Engineer: The surface to be covered is a helical face of hemerythrin from an unclassified Treponema, where glutamates lie among aromatic and small nonpolar side chains.

The target is: MAFIEWSEQFSVDIASIDEQHRHLVELINKLHGAMMAKESHLVLDEIINELIAYTFVHFNTEEEFFSQFGYPEAENHMTEHRQFIEKVDSFHRDFVAKKIGVSVGILDFLTDWLKSHILNRDKAYGPFLRANMA

The starting minibinder, of 63 residues, is: SMSRPEIRVMAAILAGFLAMIAYFARRMRDDDDDDRGRSDRRVFRRVSEYNLELFRRFLREAQ

In silico complex, binder last:
């Protein structure tokens, strides 16, 4: 049983974006599984870095769509992306410094943020992007 | 002027990939041969391979 199970409610009905969201969920599940297996700090760090790198890919894909189609709420969405990056960088610095409990904090933050961002921000752009892609 | 939305999807995927290349280029400037440097190269390879596979899949579907 996966820590986060993909459900239809996460879909924004744009296949390329849904695939990126699925991969982000997969990486969070990988982090959770590695924590449950008590993997080394180096293994956890590598998964966290992969997650950060892919989030950067995903955000830039979305921002390119916003630019291509002139999404009216693009700046608000991009501000949320910047705020996420700043928060994740802070957690990651603490993790590299081997502070206690940081991996649980990172997992909780990523889980809550990703679900909220997909369900509230990414779903909001779905109708706009689909209409402009038709 | 974009008559094929699949081409726009592929351009957006490419933009994300190019941004990742820039991110790792900045990150790897320390040129460290330790475990961290090897880990960064593995991460870059895995993210790149996943993104290229996504690109190829949408290219096939656009045909």
């Amino acid at each position: 049983m996966a820590f986060i199970e993909w459900s239809e409610q996460f879909s924004v009905d744009i296949a390329s974006i849904d695939e990126q969201h699925r991969h982000l969920v997969e990486l969070i599940n990988k982090l959770h599984g590695a924590m449950m297996a008590k993997e080394s700090h180096l293994v956890l760090d590598e998964i966290i870095n992969e997650l950060i790198a892919y989030t950067f890919v995903h955000f830039n894909t979305e921002e390119e769509f916003f630019s291509q189609f002139g999404y009216p709420e693009a700046e608000n969405h991009m501000t949320e992306h910047r705020q996420f990056i700043e928060k994740v960088d802070s957690f990651h610095r603490d993790f590299v410094a081997k502070k206690i409990g940081v991996s649980v904090g990172i997992l909780d933050f990523l889980t809550d943020w990703l679900k909220s961002h997909i369900l509230n921000r990414d779903k909001a752009y779905g109708p706009f992007l689909r209409a402009n892609m038709a | 002027s974009m008559s094929r939305p699949e081409i726009r999807v592929m351009a957006a995927i490419l933009a994300g990939f190019l941004a990742m290349i820039a991110y790792f280029a900045r990150r790897m400037r320390d040129d460290d041969d330790d475990d961290r440097g090897r880990s960064d190269r593995r991460v870059f390879r895995r993210v790149s391979e996943y993104n290229l596979e996504l690109f190829r899949r949408f290219l096939r579907e656009a045909q």

How do they meet?

Analyst: All structures and outcomes here are computed rather than measured, with binding changes reflecting how a model rates each variant's interface. The binder's first helix runs along target Phe69, Phe65, Phe56 and Asn49. Its second returns past target Glu46, Glu50, Tyr54 and Glu19. This design is the initial running best, on which candidates are built and against which they are judged.

Engineer: What happens to binding when the binder carries Val43Ala+Tyr50Arg?

Analyst: Predicted binding deteriorates. On the second helix, binder Val43 rests against target Glu46, Asn49 and Glu50, while binder Tyr50 touches target His23 and Tyr54 and hydrogen-bonds to the Glu19 backbone. The candidate has no reliable placement, so its contacts cannot explain the loss.

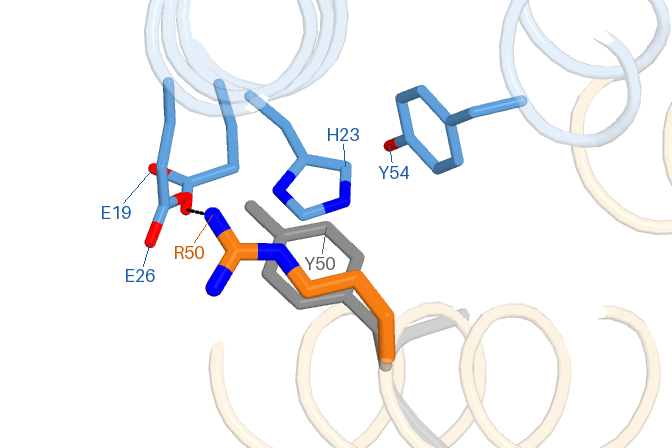
Tyr50Arg is shown near target Glu19, His23, Glu26 and Tyr54, with the old side chain gray, the new one orange and target residues blue. Throughout, dashed lines are the polar contacts of just the one model drawn; a bond that most other predictions lack is treated as absent in the text.

Engineer: Does Pro5Arg+Tyr50Arg tend to improve or spoil binding?

Analyst: It seems to do neither in the model, so the running best stands. Binder Arg50 keeps the tyrosine's contacts and adds a salt bridge to target Glu19. On the first helix, Arg5 keeps proline's contact with target Met133 and hydrogen-bonds to the Ala134 backbone. These extra bonds bring no evident benefit.

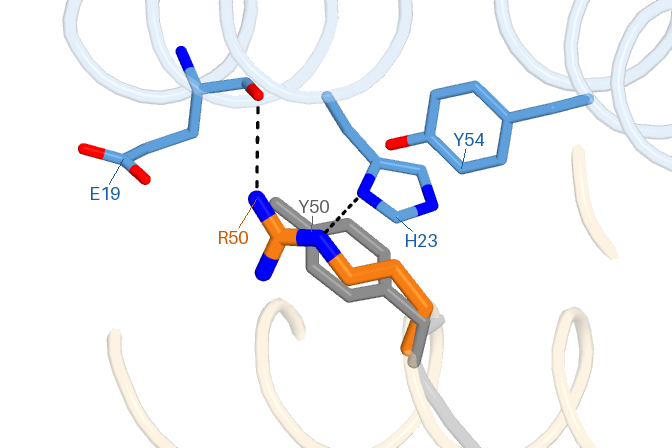
Tyr50Arg appears with target Glu19, His23 and Tyr54.

Engineer: With Ala15Leu+Phe58Met, is binding tightened or loosened?

Analyst: Seemingly neither, as computed. Binder Leu15 touches target Glu64 as alanine does. Near the binder's end, Met58 keeps phenylalanine's contact with target Ser16 but loses target Ala15, and binder Ala12 loses its backbone hydrogen bond to target Thr61. Neither mutation is kept.

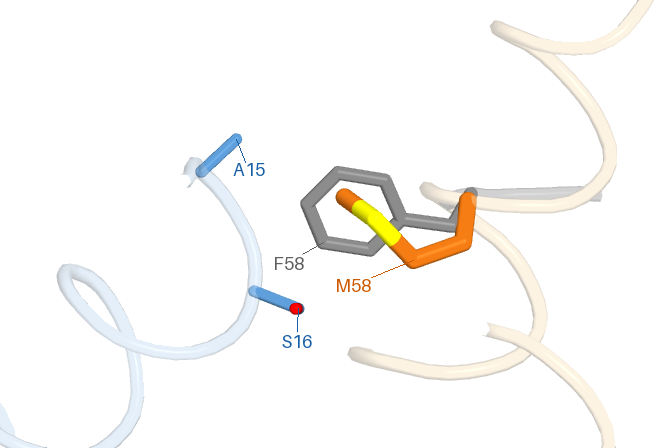
Phe58Met appears with target Ala15 and Ser16.

Engineer: What happens with Arg29Asp+Leu54Arg?

Analyst: Binding is predicted to deteriorate sharply. Binder Arg29 sits in a loop with no steady target contact, whereas Leu54, on the second helix, lies against target Glu19. An arginine might seem suited to that acid, but no dependable complex emerges, and either mutation could be responsible.

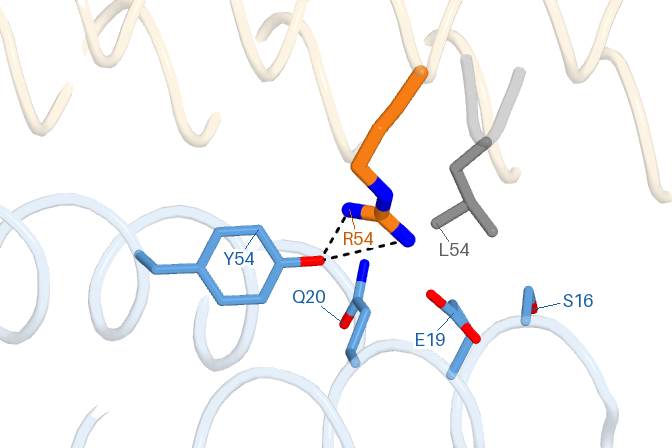
Leu54Arg is drawn with target Ser16, Glu19, Gln20 and Tyr54.

Engineer: Would Ala12Tyr+Leu54Glu improve binding or spoil it?

Analyst: It is expected to spoil it badly, leaving the binder's position uncertain. Binder Ala12 nestles against target Glu64 and Phe65, where tyrosine may not fit. Binder Glu54 would also put a negative charge beside target Glu19. Crowding and repulsion are both plausible.

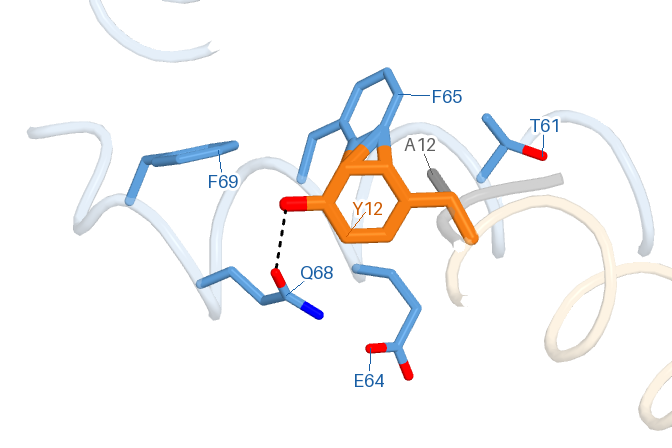
Ala12Tyr is drawn with target Thr61, Glu64, Phe65, Gln68 and Phe69.

Engineer: Does Arg27Ala+Leu54Gln tighten or loosen binding?

Analyst: It loosens it greatly in the prediction, with no trustworthy pose. Alanine cannot make binder Arg27's side-chain hydrogen bond to target Asn49, and glutamine replaces the binder's nonpolar Leu54. That leucine may matter, though each replacement comes with another mutation.

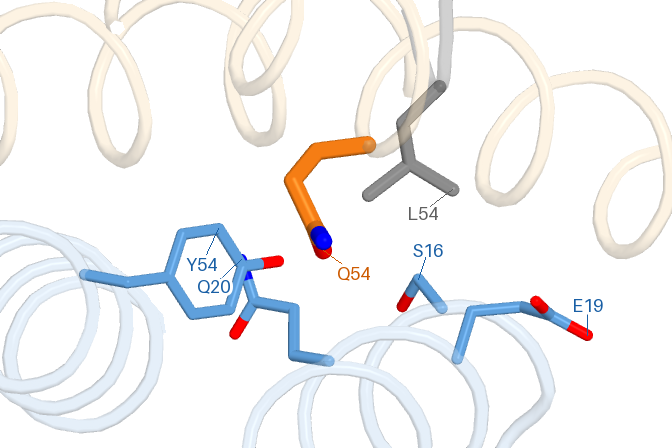
Leu54Gln is laid onto the earlier design's pose, beside target Ser16, Glu19, Gln20 and Tyr54.

Engineer: How does binding respond to Ser39His+Tyr50Gln?

Analyst: Modelled binding deteriorates. On the second helix, residue 39 switches its hydrogen bond from target Glu46 to Asp45. Binder Gln50 only grazes target Glu50, giving up tyrosine's contacts with target Glu19, His23 and Tyr54. New packing elsewhere apparently fails to compensate.

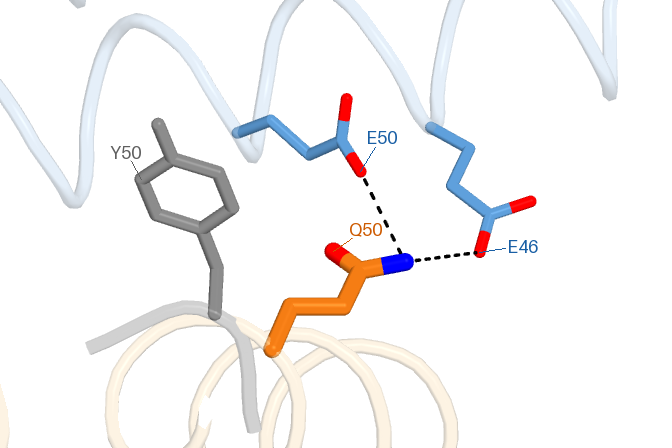
Tyr50Gln appears near target Glu46 and Glu50, with the old binder laid onto the new pose.

Engineer: Does Arg8Phe+Ala12Leu tend to help or harm binding?

Analyst: It harms predicted binding severely. Binder Arg8 lies against target Gln68 and Phe69, a helical turn from binder Ala12. Bulky hydrophobic groups here might hold the first helix away from the target, but the candidate cannot be placed well enough to tell.

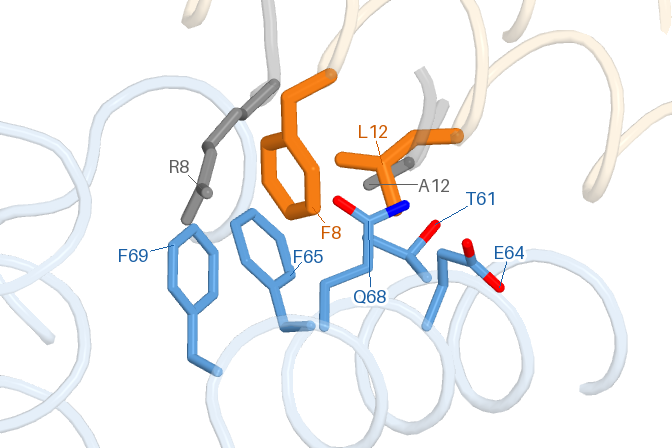
Arg8Phe+Ala12Leu appears with target Thr61, Glu64, Phe65, Gln68 and Phe69.

Engineer: With Pro5Arg+Ser39Lys+Asp40Leu, is binding tighter or looser?

Analyst: Looser, by the look of the model. Binder Arg5 still touches target Met133. Binder Lys39 lies along target Leu42 and Glu46 but lacks serine's hydrogen bond, a possible cost. Binder Leu40, replacing an aspartate with no steady contact, just brushes target Asn49.

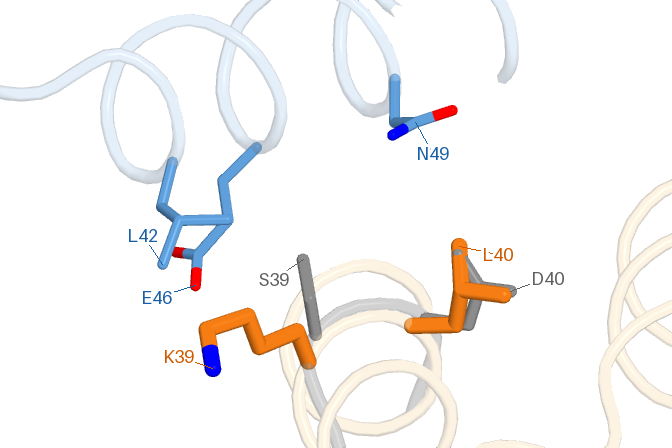
Ser39Lys+Asp40Leu is shown with target Leu42, Glu46 and Asn49.

Engineer: What happens when the binder carries Val43Ala+Arg57Val?

Analyst: Computed binding weakens. Binder Ala43 retains target Asn49 and Glu50 but loses Glu46, to which binder Ser39 also stops hydrogen-bonding. Late in the second helix, Val57 loses arginine's packing and salt bridge with target Glu19. The missing charge pair plausibly contributes.

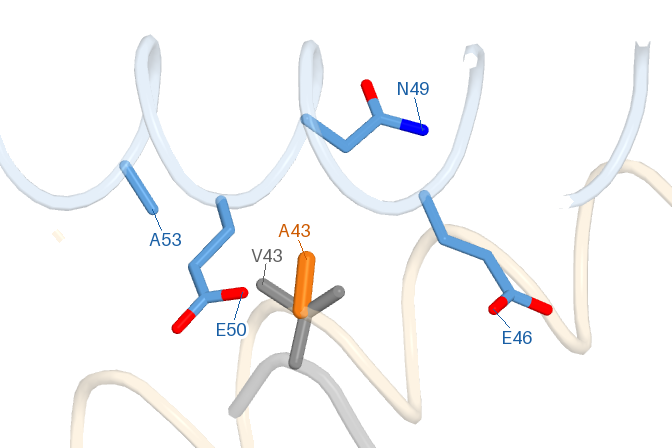
Val43Ala is shown with target Glu46, Asn49, Glu50 and Ala53.

Engineer: Is Ala12Lys+Ala19Gln likely to improve or spoil binding?

Analyst: It tends to spoil it in the prediction, and no clear pose remains. Both alanines face the target from the first helix, Ala12 at target Glu64 and Phe65, and Ala19 at target Asn60. Lysine could pair with the glutamate, but like tyrosine and leucine it may be too large.

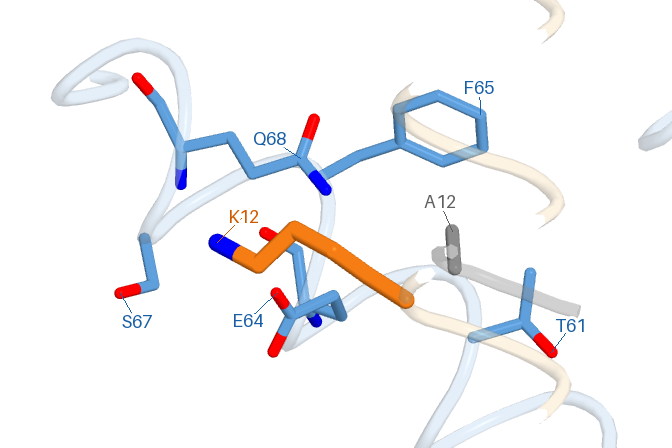
Ala12Lys is laid onto the earlier design's pose, near target Thr61, Glu64, Phe65, Ser67 and Gln68.

Engineer: Is binding tightened or loosened by Ala15Ser+Arg42Leu?

Analyst: Loosened, according to the model. Binder Ser15 keeps the contact with target Glu64. On the second helix, Leu42 hardly reaches target Glu46, arginine's salt-bridge partner, and binder Ser39's hydrogen bond to that acid disappears too. This suggests the acid needs polar partners.

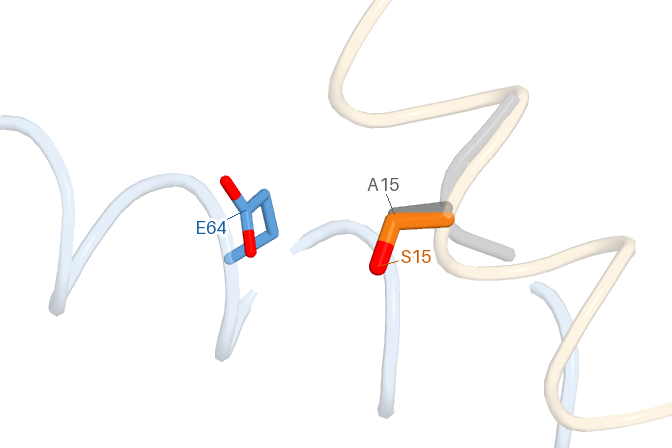
Ala15Ser appears beside target Glu64.

Engineer: What does Tyr23Val+Ser39His do to binding?

Analyst: Predicted binding falls steeply, without a credible placement. On the first helix, Tyr23 leans on target Phe56, which the shorter valine may not reach. Histidine may also disrupt binder Ser39's bond to target Glu46. The starting design remains the running best.

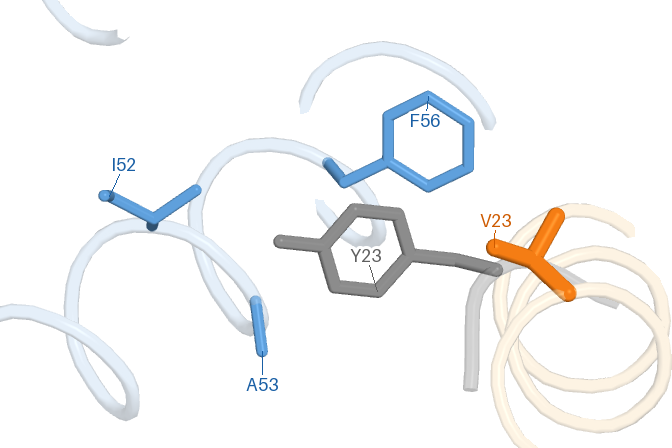
Tyr23Val is laid onto the earlier design's pose, beside target Ile52, Ala53 and Phe56.

Engineer: Does Asp40Leu+Tyr50Arg tend to improve or spoil binding?

Analyst: It tends to improve it in the model, and becomes the running best. Binder Leu40 settles against target Asn49, a contact the aspartate lacks. Binder Arg50 trades tyrosine's backbone hydrogen bond for a salt bridge with target Glu19 while keeping His23 and Tyr54, and binder Leu54 gains target Gln20. Arginine seems to supply both reach and charge. Neither mutation brings a gain with its earlier partners, so the combination may matter.

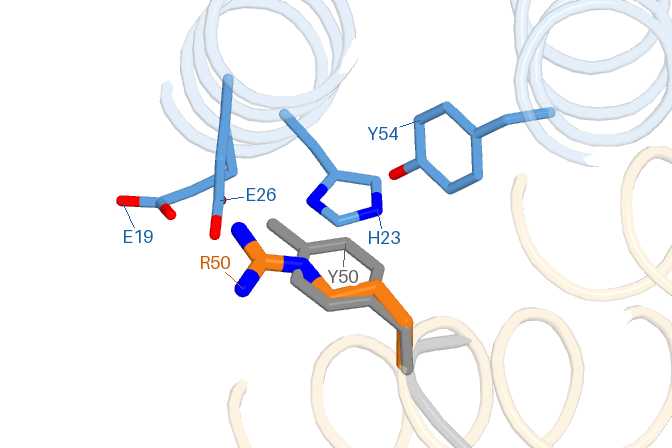
Tyr50Arg is drawn with target Glu19, His23, Glu26 and Tyr54.

Engineer: On that background, does Arg8Met+Ala19Tyr+Arg27Gln tighten or loosen binding?

Analyst: It is predicted to loosen it, and is dropped. Binder Met8 still touches target Gln68 and Phe69, and binder Tyr19 still touches target Asn60. However, binder residues 8, 12 and 27 lose their hydrogen bonds to target Gln68, Thr61 and Asn49, respectively. A new one from binder Tyr23 to target Asn49 apparently cannot make up for them.

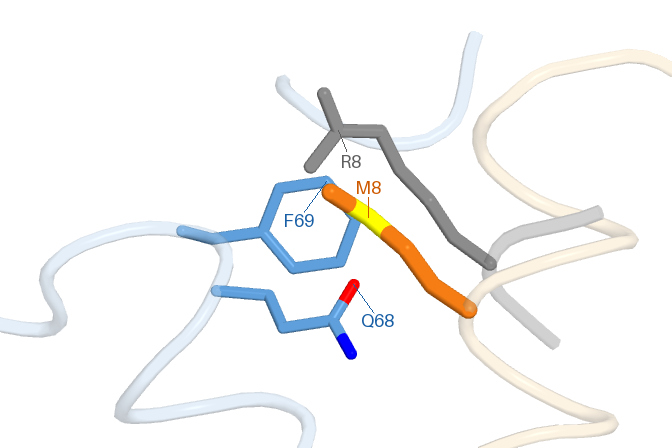
Arg8Met is drawn with target Gln68 and Phe69.

Engineer: What happens to binding with Phe17Ala+Ile21Ala+Phe24Gln?

Analyst: Predicted binding improves, so these first-helix mutations join the running best. Binder residues 17 and 21 have no steady target contact before or after. Binder Gln24 loses phenylalanine's contact with target Ala53, and binder Arg42 stops packing against target Glu46. The helix sheds hydrophobic bulk, but the contacts do not explain the gain.

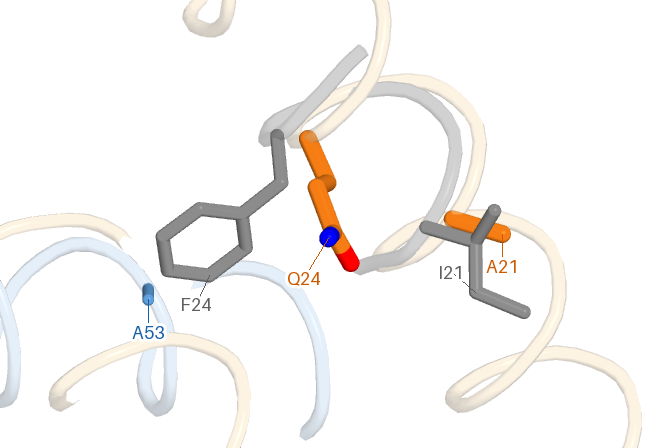
Ile21Ala+Phe24Gln appears with target Ala53.

Engineer: Would Arg8Ala+Val43Ala improve or spoil binding?

Analyst: It is expected to improve it greatly, and both mutations are kept. Binder Ala8 gives up packing against target Gln68 but retains the backbone hydrogen bond to it and the contact with Phe69. Binder Ala43 loses target Glu46 and retains Asn49 and Glu50. Binder Ala12, Ser39 and Arg42 gain packing against target Thr61, Leu42 and Glu46, respectively. Smaller side chains may let the helices seat more closely, although Val43Ala also appears in two losing candidates, so any benefit from it may depend on context.

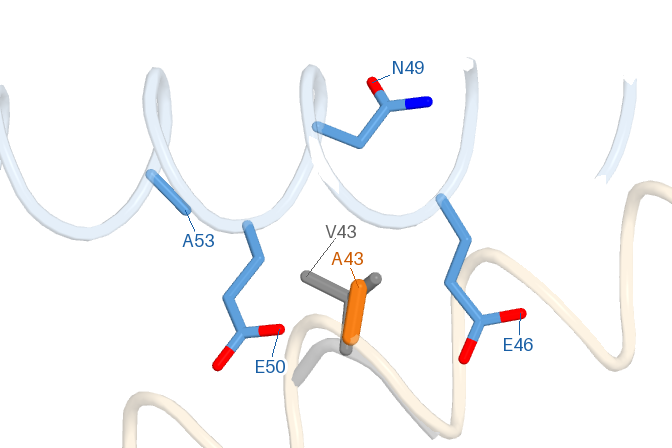
Val43Ala appears with target Glu46, Asn49, Glu50 and Ala53.

Engineer: Which design is best overall?

Analyst: The one carrying Arg8Ala+Phe17Ala+Ile21Ala+Phe24Gln+Asp40Leu+Val43Ala+Tyr50Arg. Its predicted binding is far better than the starting design's, and its interface is modelled with confidence.

Its sequence is: SMSRPEIAVMAAILAGALAMAAYQARRMRDDDDDDRGRSLRRAFRRVSERNLELFRRFLREAQ

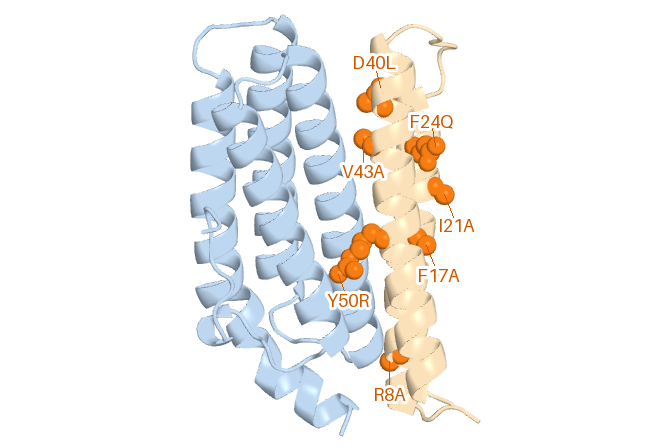
The final complex shows the target in pale blue and the binder in pale orange, with side chains that differ from the start as orange spheres.

Engineer: What does this target want from a binder?

Analyst: The predictions favor close packing flanked by partners for the target's acids. On the binder's first helix, that means alanines at 8 and 12 against target Phe69 and Phe65, nonpolar Val9 and Met20, aromatic Tyr23 against target Phe56, and Arg27 hydrogen-bonding to target Asn49.

On the second helix, they favor arginines at 42 and 46 for the target's Glu46 and Glu50 patch, and at 50 and 57 for target Glu19. Binder Ser39 supplies a hydrogen bond, while Leu40, Ala43, Val47 and Leu54 supply nonpolar packing.

They disfavor candidates that enlarge binder Ala12, shorten Tyr23, make Leu54 polar or charged, replace Ser39, or remove the salt bridges. Because every candidate combines mutations, these preferences for individual positions remain inferences.